The target is the class III ribonucleotide reductase of Halorhodospira halochloris.

Target sequence: MSAQVLRVGGMTPCSTVDFPDALAAVIYCQGCPWRCHYCHNPELLPARGENQLDWADLLAWLRRRQGLLDAVVFSGGEPTMQPGIVGAVKAVRNLGFKVGLHTAGSYPQRLQEVLAWVDWVAMDIKGEWADYPEVTGVANSAEKARESVEAVKASGVAYELRVLEGVG

Starting binder: NKRVEKIKKQIERFVPMHKEDKEEGGGYMSDEDPFVKELKKLLKKLKGFSKKERKKVKKFAEKYLKKNGFDEVWEELKNDGDIFNNR

Computed backbone of the complex, before any changes:
Amino acid sequence: MSAQVLRVGGMTPCSTVDFPDALAAVIYCQGCPWRCHYCHNPELLPARGENQLDWADLLAWLRRRQGLLDAVVFSGGEPTMQPGIVGAVKAVRNLGFKVGLHTAGSYPQRLQEVLAWVDWVAMDIKGEWADYPEVTGVANSAEKARESVEAVKASGVAYELRVLEGVG
Amino acid sequence: NKRVEKIKKQIERFVPMHKEDKEEGGGYMSDEDPFVKELKKLLKKLKGFSKKERKKVKKFAEKYLKKNGFDEVWEELKNDGDIFNNR
Repeated sequence: MSAQVLRVGGMTPCSTVDFPDALAAVIYCQGCPWRCHYCHNPELLPARGENQLDWADLLAWLRRRQGLLDAVVFSGGEPTMQPGIVGAVKAVRNLGFKVGLHTAGSYPQRLQEVLAWVDWVAMDIKGEWADYPEVTGVANSAEKARESVEAVKASGVAYELRVLEGVG
Repeated sequence: NKRVEKIKKQIERFVPMHKEDKEEGGGYMSDEDPFVKELKKLLKKLKGFSKKERKKVKKFAEKYLKKNGFDEVWEELKNDGDIFNNR
């Protein structure tokens, strides 16, 4: 009742490429603080969106896939934007899934907190640090991303840093 | 070997997941069936495997899919040149 409920704007029921060596569902969290020019999911940028999935229904759906899926990946907009992300990760772990996280590193303190509960993290690097304000539309984004890289490296969690080049 | 057995186990989970999706009222009506699409992505991981390993997975996938009533899915998969290198 009092727990923050994760806002989910979409889902991929089974992915073979979003968590290393695993069959994973991908949960697309609603909301992102950055406005990257090359955003793949612009409908997830607003804090609220149209095609929301009920979190309780999603958990029930995942329960029926215990033993079938290996992992659940939180992606979307920016999962760490939502205060409910730690609780959501814990709920999924309690069902027996490994947890992956896709993040741009916008919220290094919440990232550090959630990393205690994830098994793998992919962090997007938007290019050179000097270009971050232009790419993301946010003046302090490079500072936040750099802090987040350090949090990931310090966490002991398996990770991948995905450097995103401009358009070819 | 271990990576061949891993892929076989992952293939074995696709049929039960497809059944769960149908029981939730989601029928598949198009040529771009998400089940088939994800299975193709899984099998494309064989690209780095030896020819002997790919052949073992191919024989397993054929037997398993036909046994479970997915003959048409198998026909689509076996003819995809990017999956099994069927030359």

All structures and binding changes described here are computational predictions rather than measurements.

## Variant 1: positions 16, 38 and 45

The binder receives aspartate in place of Pro16, phenylalanine in place of Glu38 and arginine in place of Lys45. The starting design has no reliable docking position, so the old residues have no assignable contacts.

The predicted effect is negative, and the starting design stays. The variant is just as hard to place, so contacts cannot explain the difference.

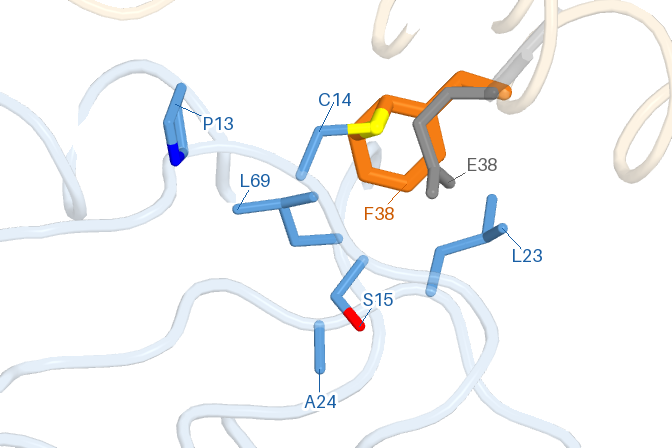
Phenylalanine (orange) in place of Glu38 (gray) near target Cys14, Ser15 and Leu23 (blue), with the old binder overlaid on the new pose. Each close-up shows one of several predicted models, with close polar atoms joined by dashes; a bond that most other predictions lack is treated as absent in the text.

## Variant 2: positions 14, 28 and 56

Next come methionine in place of Phe14, serine in place of Tyr28 and glutamate in place of Lys56, again without known prior contacts.

Predicted affinity rises sharply, making this the best design so far. The binder now docks convincingly, with Met14 on its first helix resting against target Thr16 and Leu23. Flexible methionine may fit where a rigid ring could not, though Ser28 and Glu56, which make no lasting contact, could contribute indirectly.

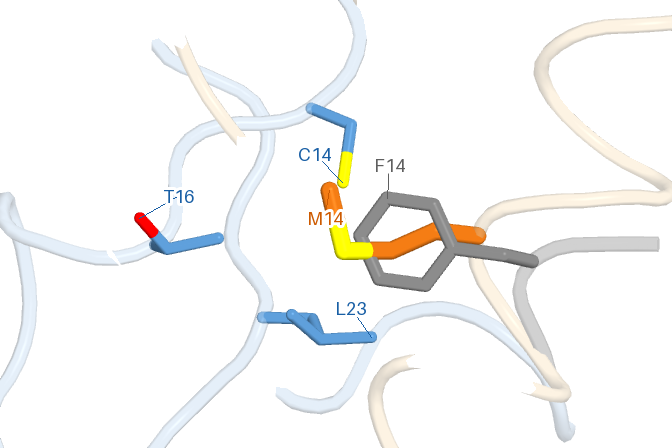
Methionine in place of Phe14, beside target Cys14, Thr16 and Leu23.

## Variant 3: position 38

This variant has histidine in place of Glu38, on the second helix. The glutamate lies against target Cys14 and Ser15 and hydrogen bonds to both the backbone and side chain of target Thr16.

The predicted effect is strongly negative, so glutamate stays. No dependable binding arrangement remains. A ring probably cannot reproduce the reach and hydrogen-bond geometry that this target loop requires.

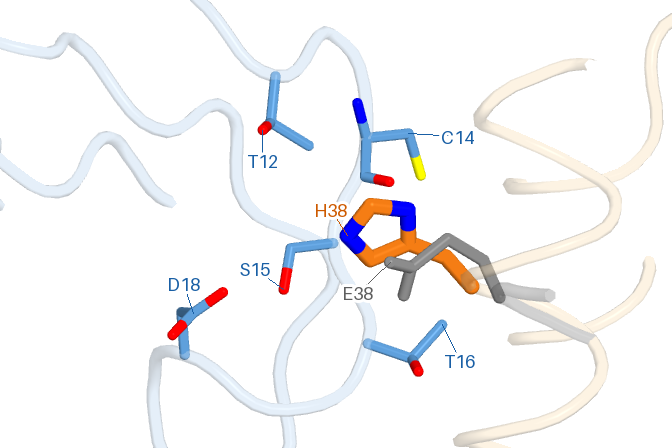
Histidine in place of Glu38 near target Cys14, Ser15 and Thr16, overlaid on the earlier pose.

## Variant 4: position 21

The first helix takes glutamate in place of Asp21, which forms a salt bridge with target Arg65.

Predicted affinity rises, and the replacement is kept. Glu21 gives up the bridge and leans on target Pro13, while binder Met17 loses contact with target Cys14. The extra methylene may provide a nonpolar contact worth more than an exposed ion pair.

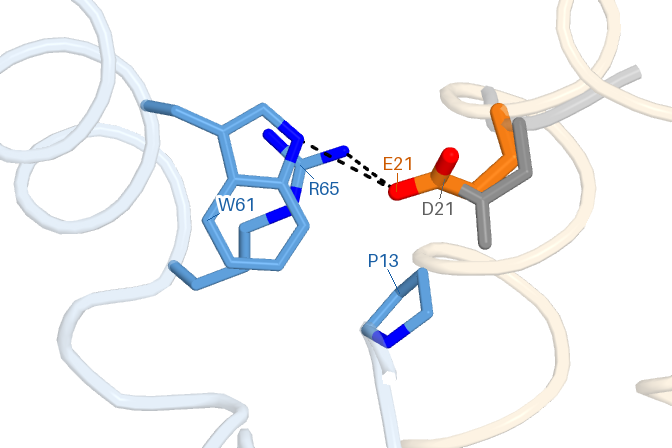
Glutamate in place of Asp21, with target Pro13, Trp61 and Arg65.

## Variant 5: positions 13, 21, 24 and 42

Here we have lysine in place of Arg13, aspartate in place of Glu21, arginine in place of Glu24 and methionine in place of Leu42. Arg13 lies against target Leu23 and Leu68, hydrogen bonds to the Leu68 backbone and pairs with Asp70. The other three meet target Pro13, Arg64 and Thr16, respectively.

Predicted affinity falls steeply, and nothing carries forward. Lys13 keeps the packing and salt bridge but loses the hydrogen bond, and Arg24 brings positive charge next to target Arg64, replacing attraction with likely repulsion. Asp21 returns to target Arg65, while Met42 retains the Thr16 contact. The damage may well be shared.

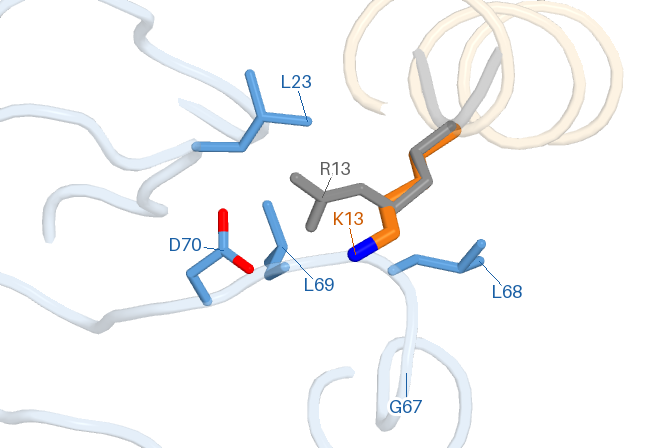
Lysine in place of Arg13, near target Leu23, Leu68 and Asp70.

## Variant 6: positions 13, 14, 24 and 45

The replacements are tyrosine in place of Arg13, asparagine in place of Met14, tryptophan in place of Glu24 and glutamine in place of Lys45. The first three engage target Asp70, Leu23 and Arg64, respectively, while Lys45 hydrogen bonds to the target's Thr16 backbone.

The predicted effect is very negative, and the variant is dropped. Its docking becomes uncertain, plausibly because it removes charged partners and puts a polar amide against a leucine.

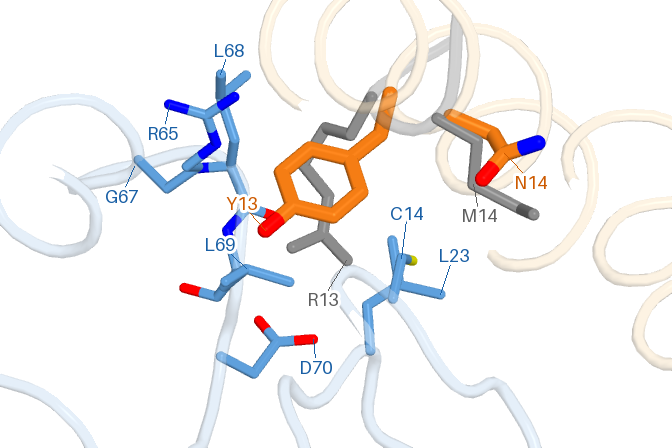
Tyrosine in place of Arg13 and asparagine in place of Met14 near target Leu23, Leu68 and Asp70, overlaid on the earlier pose.

## Variant 7: positions 13, 17 and 20

The first helix gets valine in place of Arg13, leucine in place of Met17 and aspartate in place of Glu20. Beside Arg13's network, Met17 nestles against target Arg65, Leu68 and Leu69, and Glu20 pairs with target Arg64 and Arg65.

Predicted affinity falls a long way, so these are discarded. The binder has no clear placement. All three side chains lose reach, and valine cannot supply arginine's polar interactions, though their separate costs are unknown.

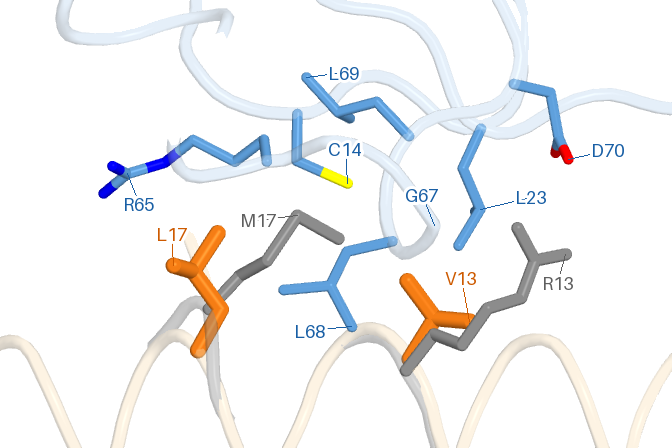
Leucine in place of Met17 and valine in place of Arg13 near target Arg65, Leu68 and Asp70, overlaid on the earlier pose.

## Variant 8: positions 17, 20, 21 and 42

This variant combines proline in place of Met17, aspartate in place of Glu20, glutamine in place of Glu21 and tyrosine in place of Leu42. The old residues contact the target's Arg64 to Leu69 stretch, Pro13 and Thr16.

Again the predicted effect is strongly negative, and the set is rejected. No trustworthy complex emerges. Proline is a natural suspect, since it lacks the amide hydrogen a helix needs and removes methionine's long nonpolar side chain.

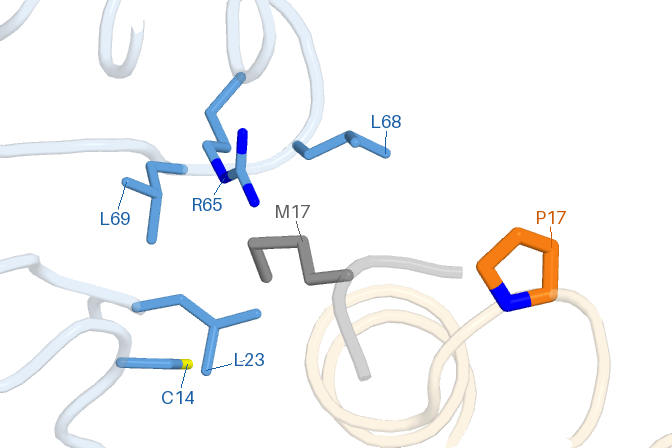
Proline in place of Met17 near target Arg65, Leu68 and Leu69, overlaid on the earlier pose.

## Variant 9: positions 14, 21 and 38

Now the binder has phenylalanine in place of Met14, valine in place of Glu21 and lysine in place of Glu38. These positions touch target Leu23, Pro13 and the Cys14 to Thr16 loop, respectively.

The variant is set aside after a large fall in predicted affinity. Its docking is unresolved, as it was in the starting design, which also had Phe14. Lysine's inability to accept side-chain hydrogen bonds could matter too.

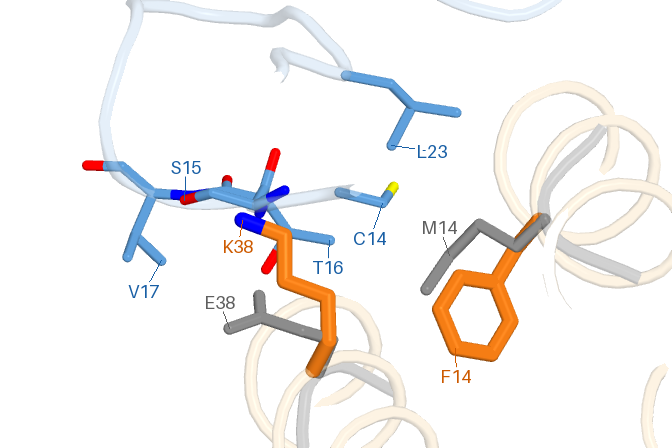
Lysine in place of Glu38 and phenylalanine in place of Met14 near target Ser15, Thr16 and Leu23, overlaid on the earlier pose.

## Variant 10: position 38

The sole replacement is glutamine in place of Glu38, the hydrogen-bond partner of target Thr16.

Predicted affinity falls sharply, and glutamate remains. Despite the similar shape, the binder no longer settles reliably. In this sequence context, the pose may depend on the carboxylate's charge or its strength as an acceptor.

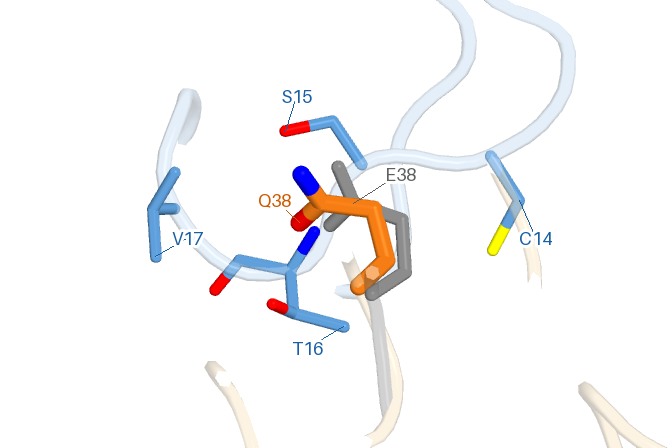
Glutamine in place of Glu38 near target Cys14 through Val17, overlaid on the earlier pose.

## Variant 11: positions 2, 3 and 41

The binder takes alanine in place of Lys2, lysine in place of Arg3 and glutamate in place of Lys41. Only Lys41 touches the target consistently, at Val17.

The predicted effect is heavily negative, and none is kept. Yet Glu41 still meets Val17, and binder Met17 regains target Cys14. The contacts do not explain the loss, although the more negative overall charge might contribute.

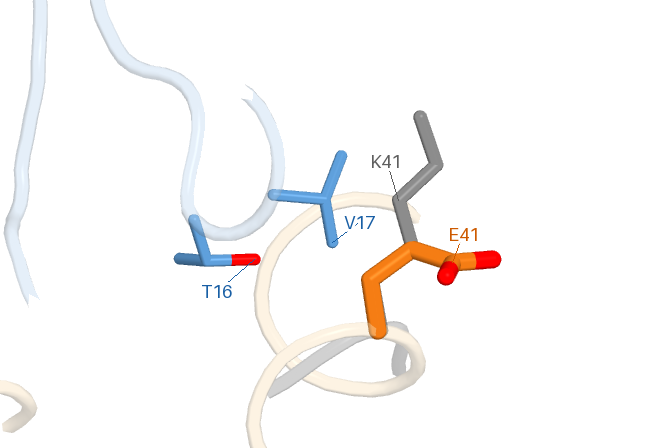
Glutamate in place of Lys41, beside target Thr16 and Val17.

## Variant 12: positions 9, 29, 38 and 70

This set puts serine in place of Lys9, phenylalanine in place of Met29, glutamine in place of Glu38 and leucine in place of Phe70. Only Glu38 has persistent contacts, along target Cys14 to Thr16.

Predicted affinity rises, giving a new best design so far. Gln38 preserves glutamate's packing and hydrogen bonding, loop residue Phe29 grazes target Met11, and Ser9 and Leu70 stay clear. Glutamine failed alone, so its companions presumably stabilize a pose in which the charge is dispensable.

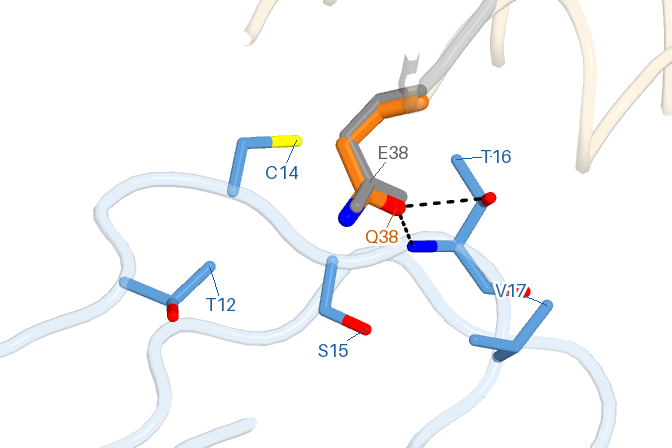
Glutamine in place of Glu38, along target Cys14, Ser15 and Thr16.

## Variant 13: positions 6, 21, 24 and 42

Here the binder carries glutamine in place of Lys6, histidine in place of Glu21, lysine in place of Glu24 and phenylalanine in place of Leu42. The old residues respectively brush target Asp21, touch Pro13, pair with Arg64 and Arg65, and lie against Thr16.

Predicted affinity falls greatly, leaving the best design so far unchanged. His21 and Lys24 disengage, and Phe42 keeps its packing but loses a backbone hydrogen bond to target Thr16. Gln6's contact is unchanged, and binder Met17 gains target Cys14. As in variant 5, a positive residue 24 seems ill suited to the target's arginines.

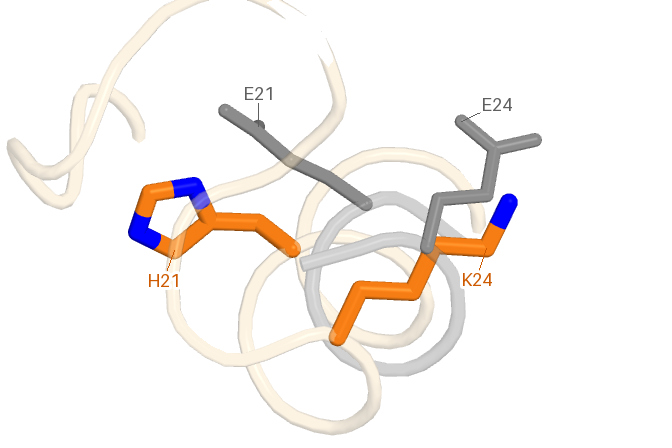
Lysine in place of Glu24 and histidine in place of Glu21, with the old binder overlaid on the new pose and no target residue close enough to draw.

## Variant 14: positions 10, 21 and 45

The replacements are asparagine in place of Gln10, aspartate in place of Glu21 and arginine in place of Lys45, which contact target Leu23, Pro13 and the Thr16 backbone, respectively.

The predicted effect is negative, so the old residues stay. Asn10 and Arg45 retain those contacts, and binder Lys6 gains a hydrogen bond to the target's Asp21 backbone. Binder Asp21 trades Pro13 for Arg65, reversing variant 4, which may account for the decline.

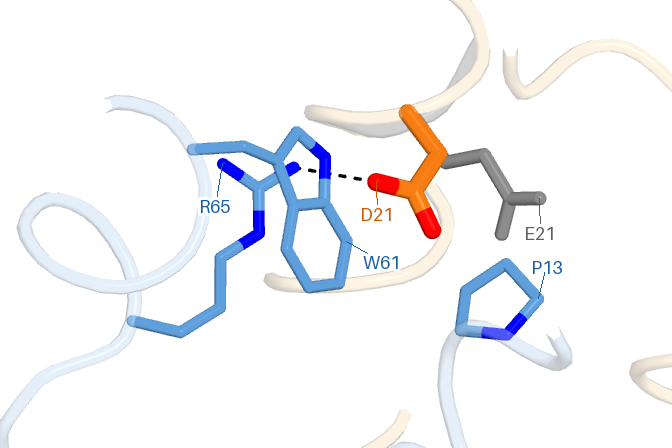
Aspartate in place of Glu21, with target Pro13, Trp61 and Arg65.

## Variant 15: position 58

The third helix receives leucine in place of Lys58, which has no lasting target contact.

Predicted affinity is essentially unchanged, and lysine is retained. Leucine also stays off the interface, which likely explains the indifference.

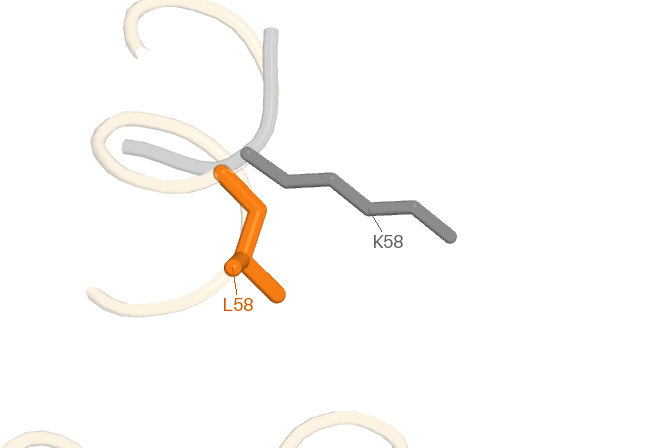
Leucine in place of Lys58, with no target residue close enough to draw.

## Variant 16: positions 2, 16 and 33

This variant has alanine in place of Lys2, isoleucine in place of Pro16 and asparagine in place of Asp33. Only Pro16 reaches the target, skimming Leu68.

The predicted effect is positive, and all three are kept. Ile16 sits more fully against Leu68 and binder Phe29 reaches target Leu53, although binder Glu20 loses its salt bridges. Ala2 and Asn33 remain out of contact. Isoleucine plausibly adds hydrophobic surface and regularizes the helix, but its contribution is not isolated.

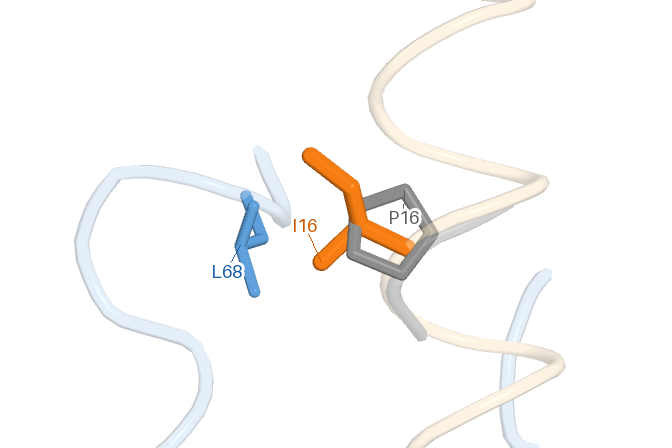
Isoleucine in place of Pro16, beside target Leu68.

## The resulting design

Variant 16 is the best overall, with a confidently modelled interface and predicted affinity far above the start.

Final binder: NARVEKIKSQIERMVIMHKEEKEEGGGSFSDENPFVKQLKKLLKKLKGFSKKERKEVKKFAEKYLKKNGLDEVWEELKNDGDIFNNR

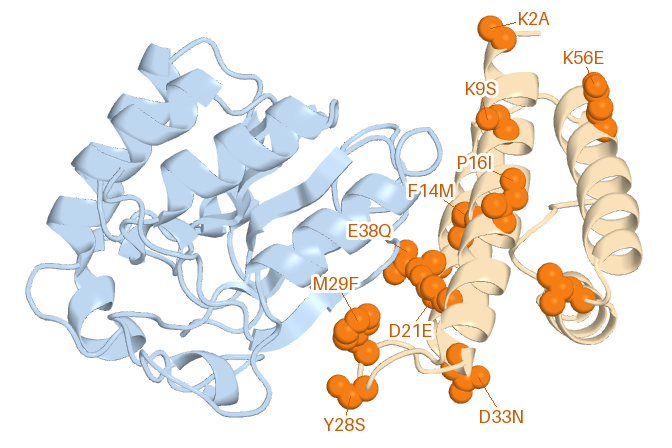
The final complex, with the target pale blue, the binder pale orange and side chains that differ from the start as orange spheres.

The predictions favor a first helix that covers the target's Leu23, Leu68 and Leu69 with nonpolar side chains, here Met14, Ile16 and Met17, supported by Gln10. Binder Arg13 adds packing, a backbone hydrogen bond and a salt bridge to target Asp70. Position 24 appears to need an acid facing target Arg64 and Arg65, and position 21 does better with glutamate than aspartate. In the binder's loop, Phe29 covers target Met11, Pro13 and Leu53.

On the second helix, the predictions favor glutamate or, with suitable accompanying replacements, glutamine at position 38 to hydrogen bond with target Thr16. Binder Lys41, Leu42 and Lys45 complete the hold on Thr16 and Val17. Histidine at 38 is disfavored even alone. On the weaker evidence of combined replacements, the predictions also argue against losing Arg13, phenylalanine or asparagine at 14, proline within the first helix, positive charge at 24 and an acid at 41.